# A nanobody against a Brevundimonas acyl-CoA thioesterase-like protein

The target is the acyl-CoA thioesterase-like C-terminal domain-containing protein of Brevundimonas sp.

Target sequence: MFGRNETDRMGVWMRTADGKPLDEARLAFLLDATFPVYWTMLPAPPAVSATADLRYDFFGPVPEDAAPDGWTYFEFVSRDSHGGWTVEDATAWAQDGRPLAVGRQLRKVLAARAPKS

Starting nanobody, numbered sequentially: QVQLQESGGGTVQPGGSLKLSCSAAPESDFSPLNMGWFRQAPGQEREFVAGIFWKYGIIYYADSVKGRFTISRDNAMNAVYLQMNSVKAEDTAVYYCAAKDAGGSVAGGNGFDYWGQGTQVTVSS

Co-folded model of the target and the binder:
Amino acid sequence: MFGRNETDRMGVWMRTADGKPLDEARLAFLLDATFPVYWTMLPAPPAVSATADLRYDFFGPVPEDAAPDGWTYFEFVSRDSHGGWTVEDATAWAQDGRPLAVGRQLRKVLAARAPKS
Amino acid sequence: QVQLQESGGGTVQPGGSLKLSCSAAPESDFSPLNMGWFRQAPGQEREFVAGIFWKYGIIYYADSVKGRFTISRDNAMNAVYLQMNSVKAEDTAVYYCAAKDAGGSVAGGNGFDYWGQGTQVTVSS
Repeated sequence: MFGRNETDRMGVWMRTADGKPLDEARLAFLLDATFPVYWTMLPAPPAVSATADLRYDFFGPVPEDAAPDGWTYFEFVSRDSHGGWTVEDATAWAQDGRPLAVGRQLRKVLAARAPKS
Repeated sequence: QVQLQESGGGTVQPGGSLKLSCSAAPESDFSPLNMGWFRQAPGQEREFVAGIFWKYGIIYYADSVKGRFTISRDNAMNAVYLQMNSVKAEDTAVYYCAAKDAGGSVAGGNGFDYWGQGTQVTVSS
């Protein structure tokens, strides 16, 4: 690896509540529900954001032993740009470390929300 | 408007257990909420701990707590819990409950809208 970027990264275990083995439908579902890493960087309150673009690329069929209890590992890397735009890269991993999918999401971060209600 | 209140913080020995609670006020519009726990140690950035999202039925854990902490939800009590087991010194932090109103959340941005004031957990040997 020629260099590491200095943006925030986060690893999260995710599964559907039913605890069933991972398959293609569940992987797509979990990718759609991915958690934006930039929330862990905000001082507070969390900013409001809107997805402008979203793409996932799957590495083929999900192996039947990829996540027998449903727990799937996601690594997110967030990069900020000027003007409230952010790009978030995601990788989904089988429990044995094989990559299952990658994705990229472009978001517009709008006004920060006041912490008091 | 949702107001969140944490409870259950305190001092616990390493290897011990502690249960945190977070509830929304009864007069709140309690459409099912997406709920999460965050923590912040002195001099550290706030970090995600665990989450439970209503619409998709998805459970999340940070790698550092997976297998030791359990998030659960009681819809009748409009509450979420964090069971902390096998605690370590590194778990010492202020723990914050956070919630997102599910009614417009996915299409309109996905940050947590409401935060509690925090509860201190101290793991002392």

All structures and binding effects here are computed rather than measured, and may be mistaken.

## CDR2 and the neighbouring CDR3 loop

The first variant carries p.Tyr60Phe. In the starting design, the initial parent, binder Tyr60 rests against target Val12 and Met14 and hydrogen-bonds to the backbone of target Ala33. Under this mutation, predicted binding is essentially unaffected, and the parent is kept. Phe60 lacks the hydroxyl and lies against target Met14 and Phe35, which suggests that the hydrogen bond adds little overall.

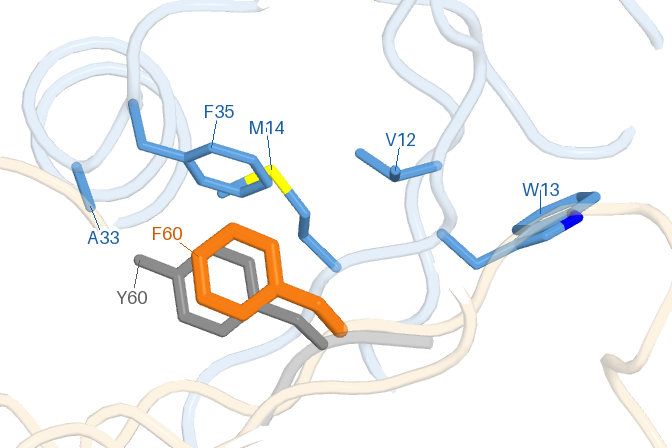
The p.Tyr60Phe site, with the old side chain gray, the new one orange, and target residues including Val12, Met14, Ala33 and Phe35 blue. In every panel, a dashed line is a polar contact in that particular model; a bond that most other predictions lack is treated as absent in the text.

The next variant combines p.Tyr56Gly, p.Gly108Glu and p.Gly111Leu. Binder Tyr56 lies against target Phe29, while Gly108 grazes target Val48 and Ser49, and Gly111 grazes target Trp39. The modelled association is about as strong as in the parent, which stays. The binder shifts, and Leu111 nestles among target Tyr38, Trp39, Leu42 and Ala47, but Gly56 and Glu108 make only glancing contacts. Gains in CDR3 may offset losses in CDR2.

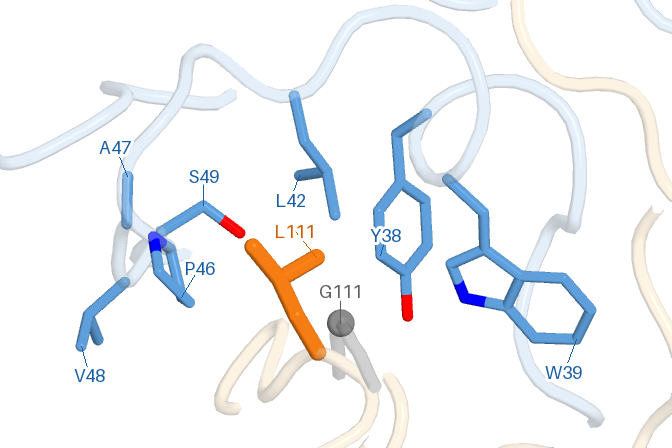
The p.Gly111Leu site with target Tyr38, Trp39, Leu42 and Ala47.

The mutation p.Tyr56Thr again removes the ring that meets target Phe29. This variant is expected to bind about as well as the parent and is not adopted. Thr56 still reaches Phe29, so a large ring seems unnecessary here, although binder Gly57 loses its backbone hydrogen bond with target Ala17.

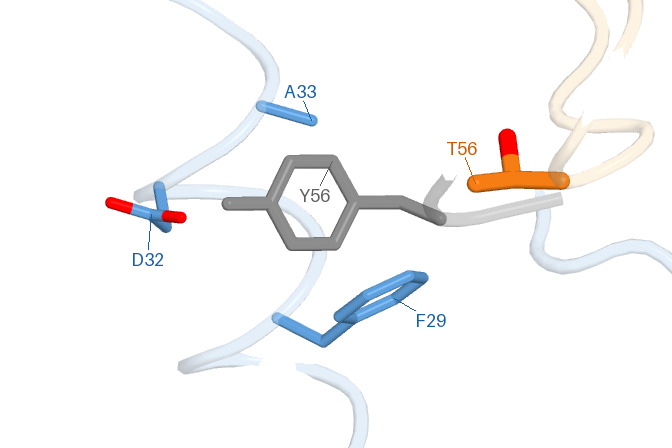
The p.Tyr56Thr site with target Phe29, Asp32 and Ala33.

In p.Ile59Thr, the replaced isoleucine pairs its backbone with target Arg15 and packs against target Ala17 and Trp71. The mutation is predicted to render the binder far less potent at binding, and it is dropped. No reliable binding geometry emerges. Threonine keeps the branched shape but is smaller and more polar, so it may cover the tryptophan poorly.

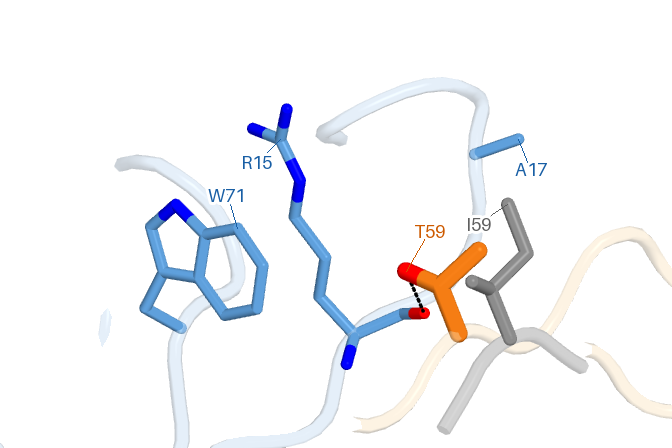
The p.Ile59Thr site with target Arg15, Ala17 and Trp71.

Another variant joins p.Ile58Arg, p.Tyr60Trp and p.Gly109Ala. Binder Ile58 contacts target Phe29 and Leu30, Tyr60 meets target Val12, Met14 and Ala33, and Gly109 brushes target Ser49. Under these mutations, computed binding is far worse, and the parent stands. The binder cannot be placed with confidence. A charge on a hydrophobic patch or extra bulk at position 60 could be responsible, but neither is tested alone.

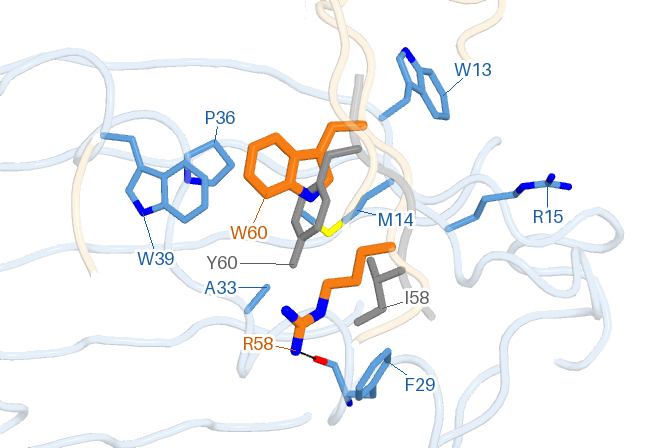
The p.Tyr60Trp and p.Ile58Arg sites with target Met14, Phe29, Ala33 and Pro36.

## The surface around target Val12 and Met14

With p.Tyr60Leu, an aliphatic side chain replaces the ring that touches target Val12 and Met14 and bonds to Ala33. The predicted association is stronger than in the parent, and this variant becomes the new parent. Leu60 keeps both packing partners without the hydrogen bond, and the binder repositions. A smaller hydrophobic residue may let the two surfaces fit more closely.

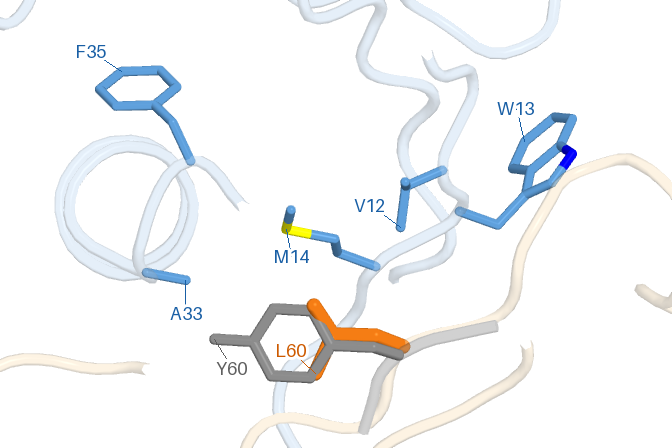
The p.Tyr60Leu site with target Val12, Met14, Ala33 and Phe35.

Next come p.Gly57Arg, p.Leu60Ile and p.Gly109Glu together. Binder Gly57 pairs its backbone with target Ala17, Leu60 contacts target Val12 and Met14, and Gly109 has no consistent partner. The variant is predicted to bind more avidly than the parent, and all three mutations are carried forward.

Arg57 preserves the backbone bond, Ile60 additionally reaches target Val37 and Met41, and Glu109 skims target Ala47. As the binder shifts, its Phe53 meets target Thr40 and its Asn110 engages target Trp39 and Pro46, while its Phe48 leaves target Met10 and Val12. Better contact with the target helix bearing Val37 to Met41 may explain the gain, which cannot be assigned to any one mutation.

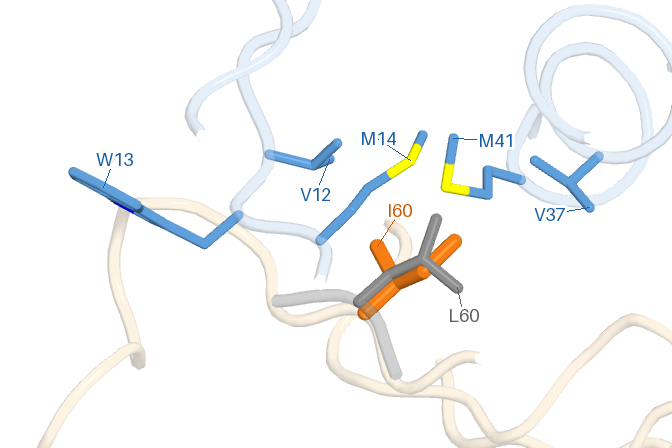
The p.Leu60Ile site with target Val12, Met14, Val37 and Met41.

The mutation p.Ile60Glu replaces the side chain lying among target Val12, Met14, Val37 and Met41. It is expected to render the binder much less potent at binding and is discarded. Glu60 retains only Val12 and Met14, and in the altered orientation binder Phe38 and Phe48 lose target Met41. Burying a carboxylate among nonpolar groups probably costs hydration that nothing repays.

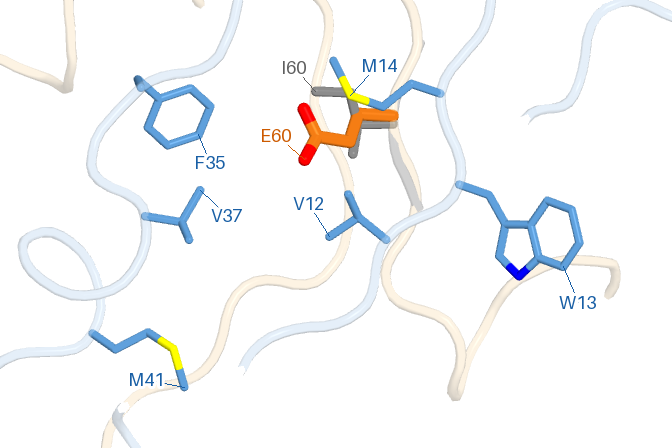
The p.Ile60Glu site with target Val12, Met14, Val37 and Met41.

## CDR3 and the target's tail

In p.Asp113Asn, an amide replaces a binder carboxylate that lightly touches target Lys116. Under this mutation, predicted binding is worse, so the aspartate stays. Asn113 has no lasting target contact, and binder Ile60 loses target Val37. The negative charge may help attract the target's basic tail, though so faint a contact is thin evidence.

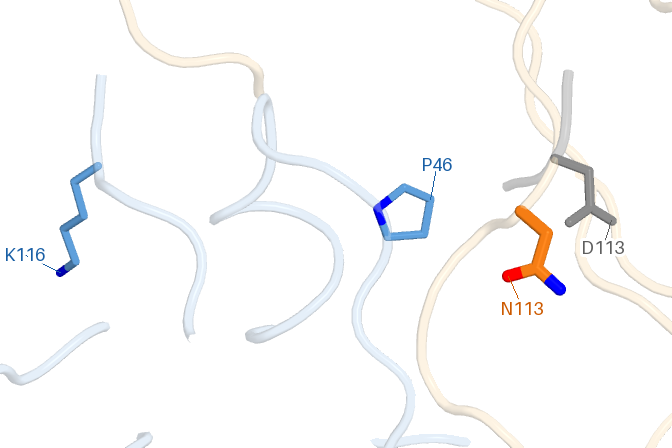
The p.Asp113Asn site with target Pro46 and Lys116.

## CDR2 along the target strand

The mutation p.Ile59Thr returns in the current parent, where Ile59 pairs with the backbone of target Arg15 and leans on target Trp71. The modelled association is weaker than in the parent, and isoleucine is retained. Thr59 keeps both contacts, although binder Asn110 loses a hydrogen bond to target Pro46. The local contacts do not explain the decline, but poorer hydrophobic packing would fit both threonine variants.

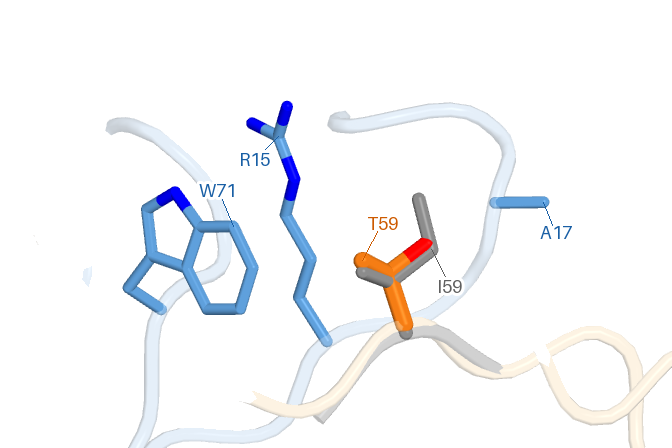
The p.Ile59Thr site with target Arg15, Ala17 and Trp71.

With p.Ile60Val, the residue contacting target Val12, Met14, Val37 and Met41 becomes one carbon smaller. This variant is expected to bind more avidly than the parent and takes its place. Val60 touches only Val12 and Met14, but binder Glu109 now packs against target Ala47 and Val48, and the backbone of binder Gly111 bonds to target Thr40. Less bulk at position 60 may allow CDR3 to settle against the target.

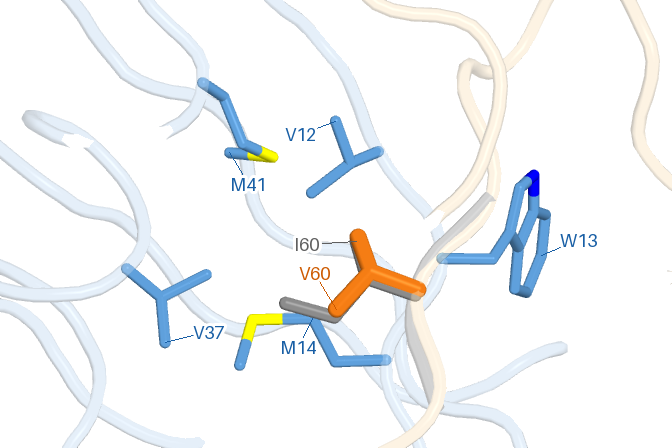
The p.Ile60Val site with target Val12, Met14, Val37 and Met41.

The charge reversal p.Arg57Asp alters a residue that shares a backbone hydrogen bond with target Ala17 and now lies against target Phe29. It is predicted to render the binder less potent at binding and is not kept. Asp57 holds the backbone bond, but both it and binder Ile58 lose Phe29 as the binder moves. A new salt bridge from binder Lys55 to target Asp32 apparently fails to compensate. Arginine's long side chain probably covers the aromatic ring better.

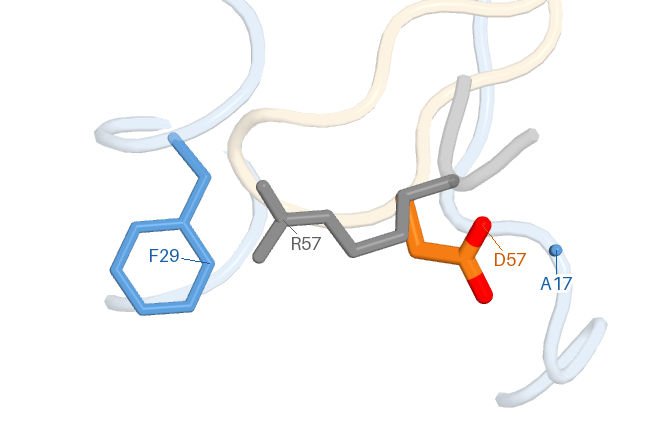
The p.Arg57Asp site with target Ala17 and Phe29.

The mutation p.Val60Tyr restores the original residue where valine meets target Val12 and Met14. Under this reversion, computed binding is far worse, and valine remains. Tyr60 regains its bond to target Ala33 and adds target Phe35, but the binder shifts: its Phe38 and Phe48 lose target Met41, and its Phe53 loses target Val37. The ring seems to gain local contacts at the expense of the wider fit against the helix.

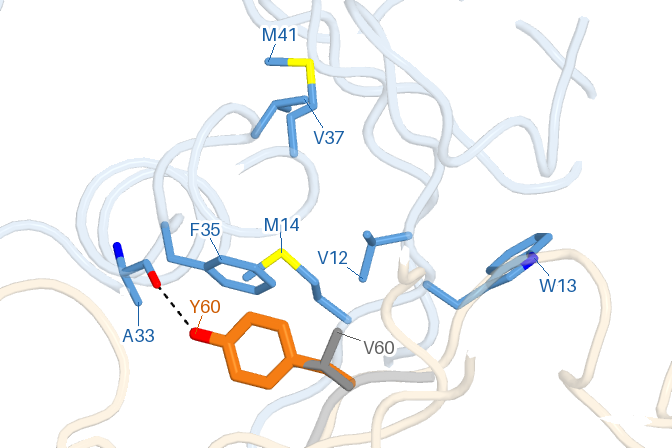
The p.Val60Tyr site with target Val12, Met14, Ala33, Phe35 and Met41.

## CDR2 and the centre of CDR3

A further variant combines p.Ile59Val, p.Gly108Ser and p.Glu109Ile. Binder Ile59 contacts target Arg15, Ala17 and Trp71, and Gly108 pairs its backbone with target Ser49. Glu109 lies along target Pro46, Ala47 and Val48 and forms a salt bridge with target Arg113. The predicted association is far weaker than in the parent, which is retained. Val59 keeps Arg15 and Trp71, but the binder moves, and neither Ser108 nor Ile109 holds onto the target. Release of this CDR3 segment is a plausible cause, although the three effects cannot be separated.

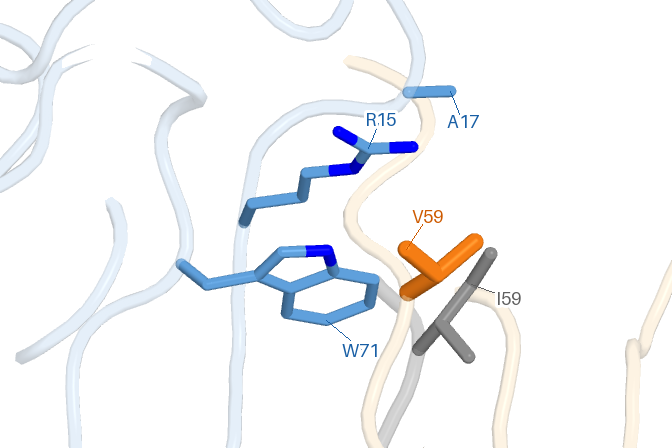
The p.Ile59Val site with target Arg15, Ala17 and Trp71.

The mutations p.Phe53Leu, p.Tyr56Arg and p.Asn110Leu also arrive together. Binder Phe53 rests on target Val37 and Thr40, Tyr56 grazes target Ala17, and Asn110 contacts target Pro36 and Trp39 while pairing backbones with Ala47. The variant is predicted to bind less avidly than the parent and is set aside. Leu53 loses Thr40, Arg56 forms a salt bridge with target Asp32, and Leu110 trades Pro36 for target Ser49 and Arg107. Binder Glu109 loses target Ala47 and Val48, and binder Asp63 its backbone bond with target Gly11. These losses may outweigh the new contacts.

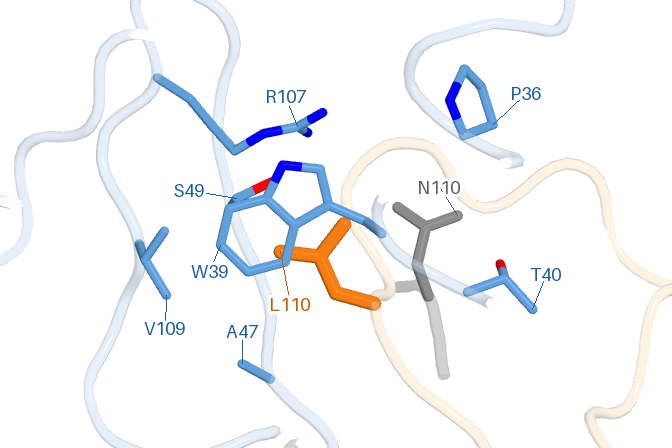
The p.Asn110Leu site with target Pro36, Trp39, Ala47, Ser49 and Arg107.

## The whole interface

The best design carries p.Gly57Arg, p.Tyr60Val and p.Gly109Glu. Its interface is modelled with confidence, and it is predicted to bind far better than the starting nanobody.

Final sequence: QVQLQESGGGTVQPGGSLKLSCSAAPESDFSPLNMGWFRQAPGQEREFVAGIFWKYRIIVYADSVKGRFTISRDNAMNAVYLQMNSVKAEDTAVYYCAAKDAGGSVAGENGFDYWGQGTQVTVSS

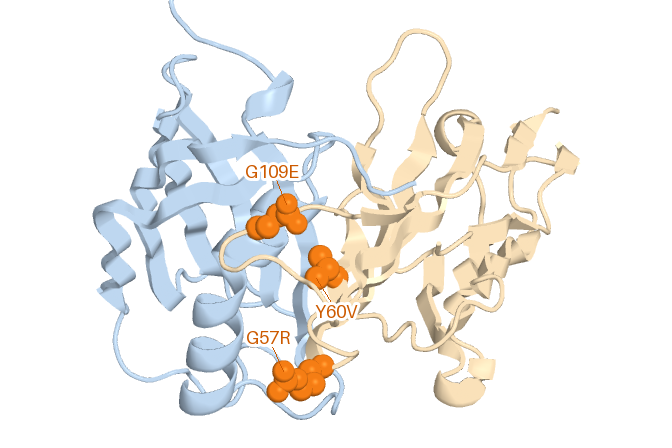
The final complex, with the target pale blue, the binder pale orange, and side chains that differ from the start as orange spheres.

The predictions favor a binder whose residues 57, 59, 61 and 63 pair backbones with target Ala17, Arg15, Trp13 and Gly11. Along this stretch, they favor Arg57 and Ile58 against target Phe29, hydrophobic Ile59 against target Trp71, and a small aliphatic residue at 60, with valine the best tried. That choice appears to let binder Phe38, Phe48 and Phe53 reach the target helix. Binder position 56 is more permissive, at least in the starting design.

In CDR3, the favored arrangement has Gly108 and Asn110 pairing backbones with target Ser49 and Ala47, and acidic Glu109 and Asp113 facing target Arg113. The predictions argue against an aromatic ring or a carboxylate at binder position 60, threonine at 59, aspartate at 57, and removal of the charge at 113.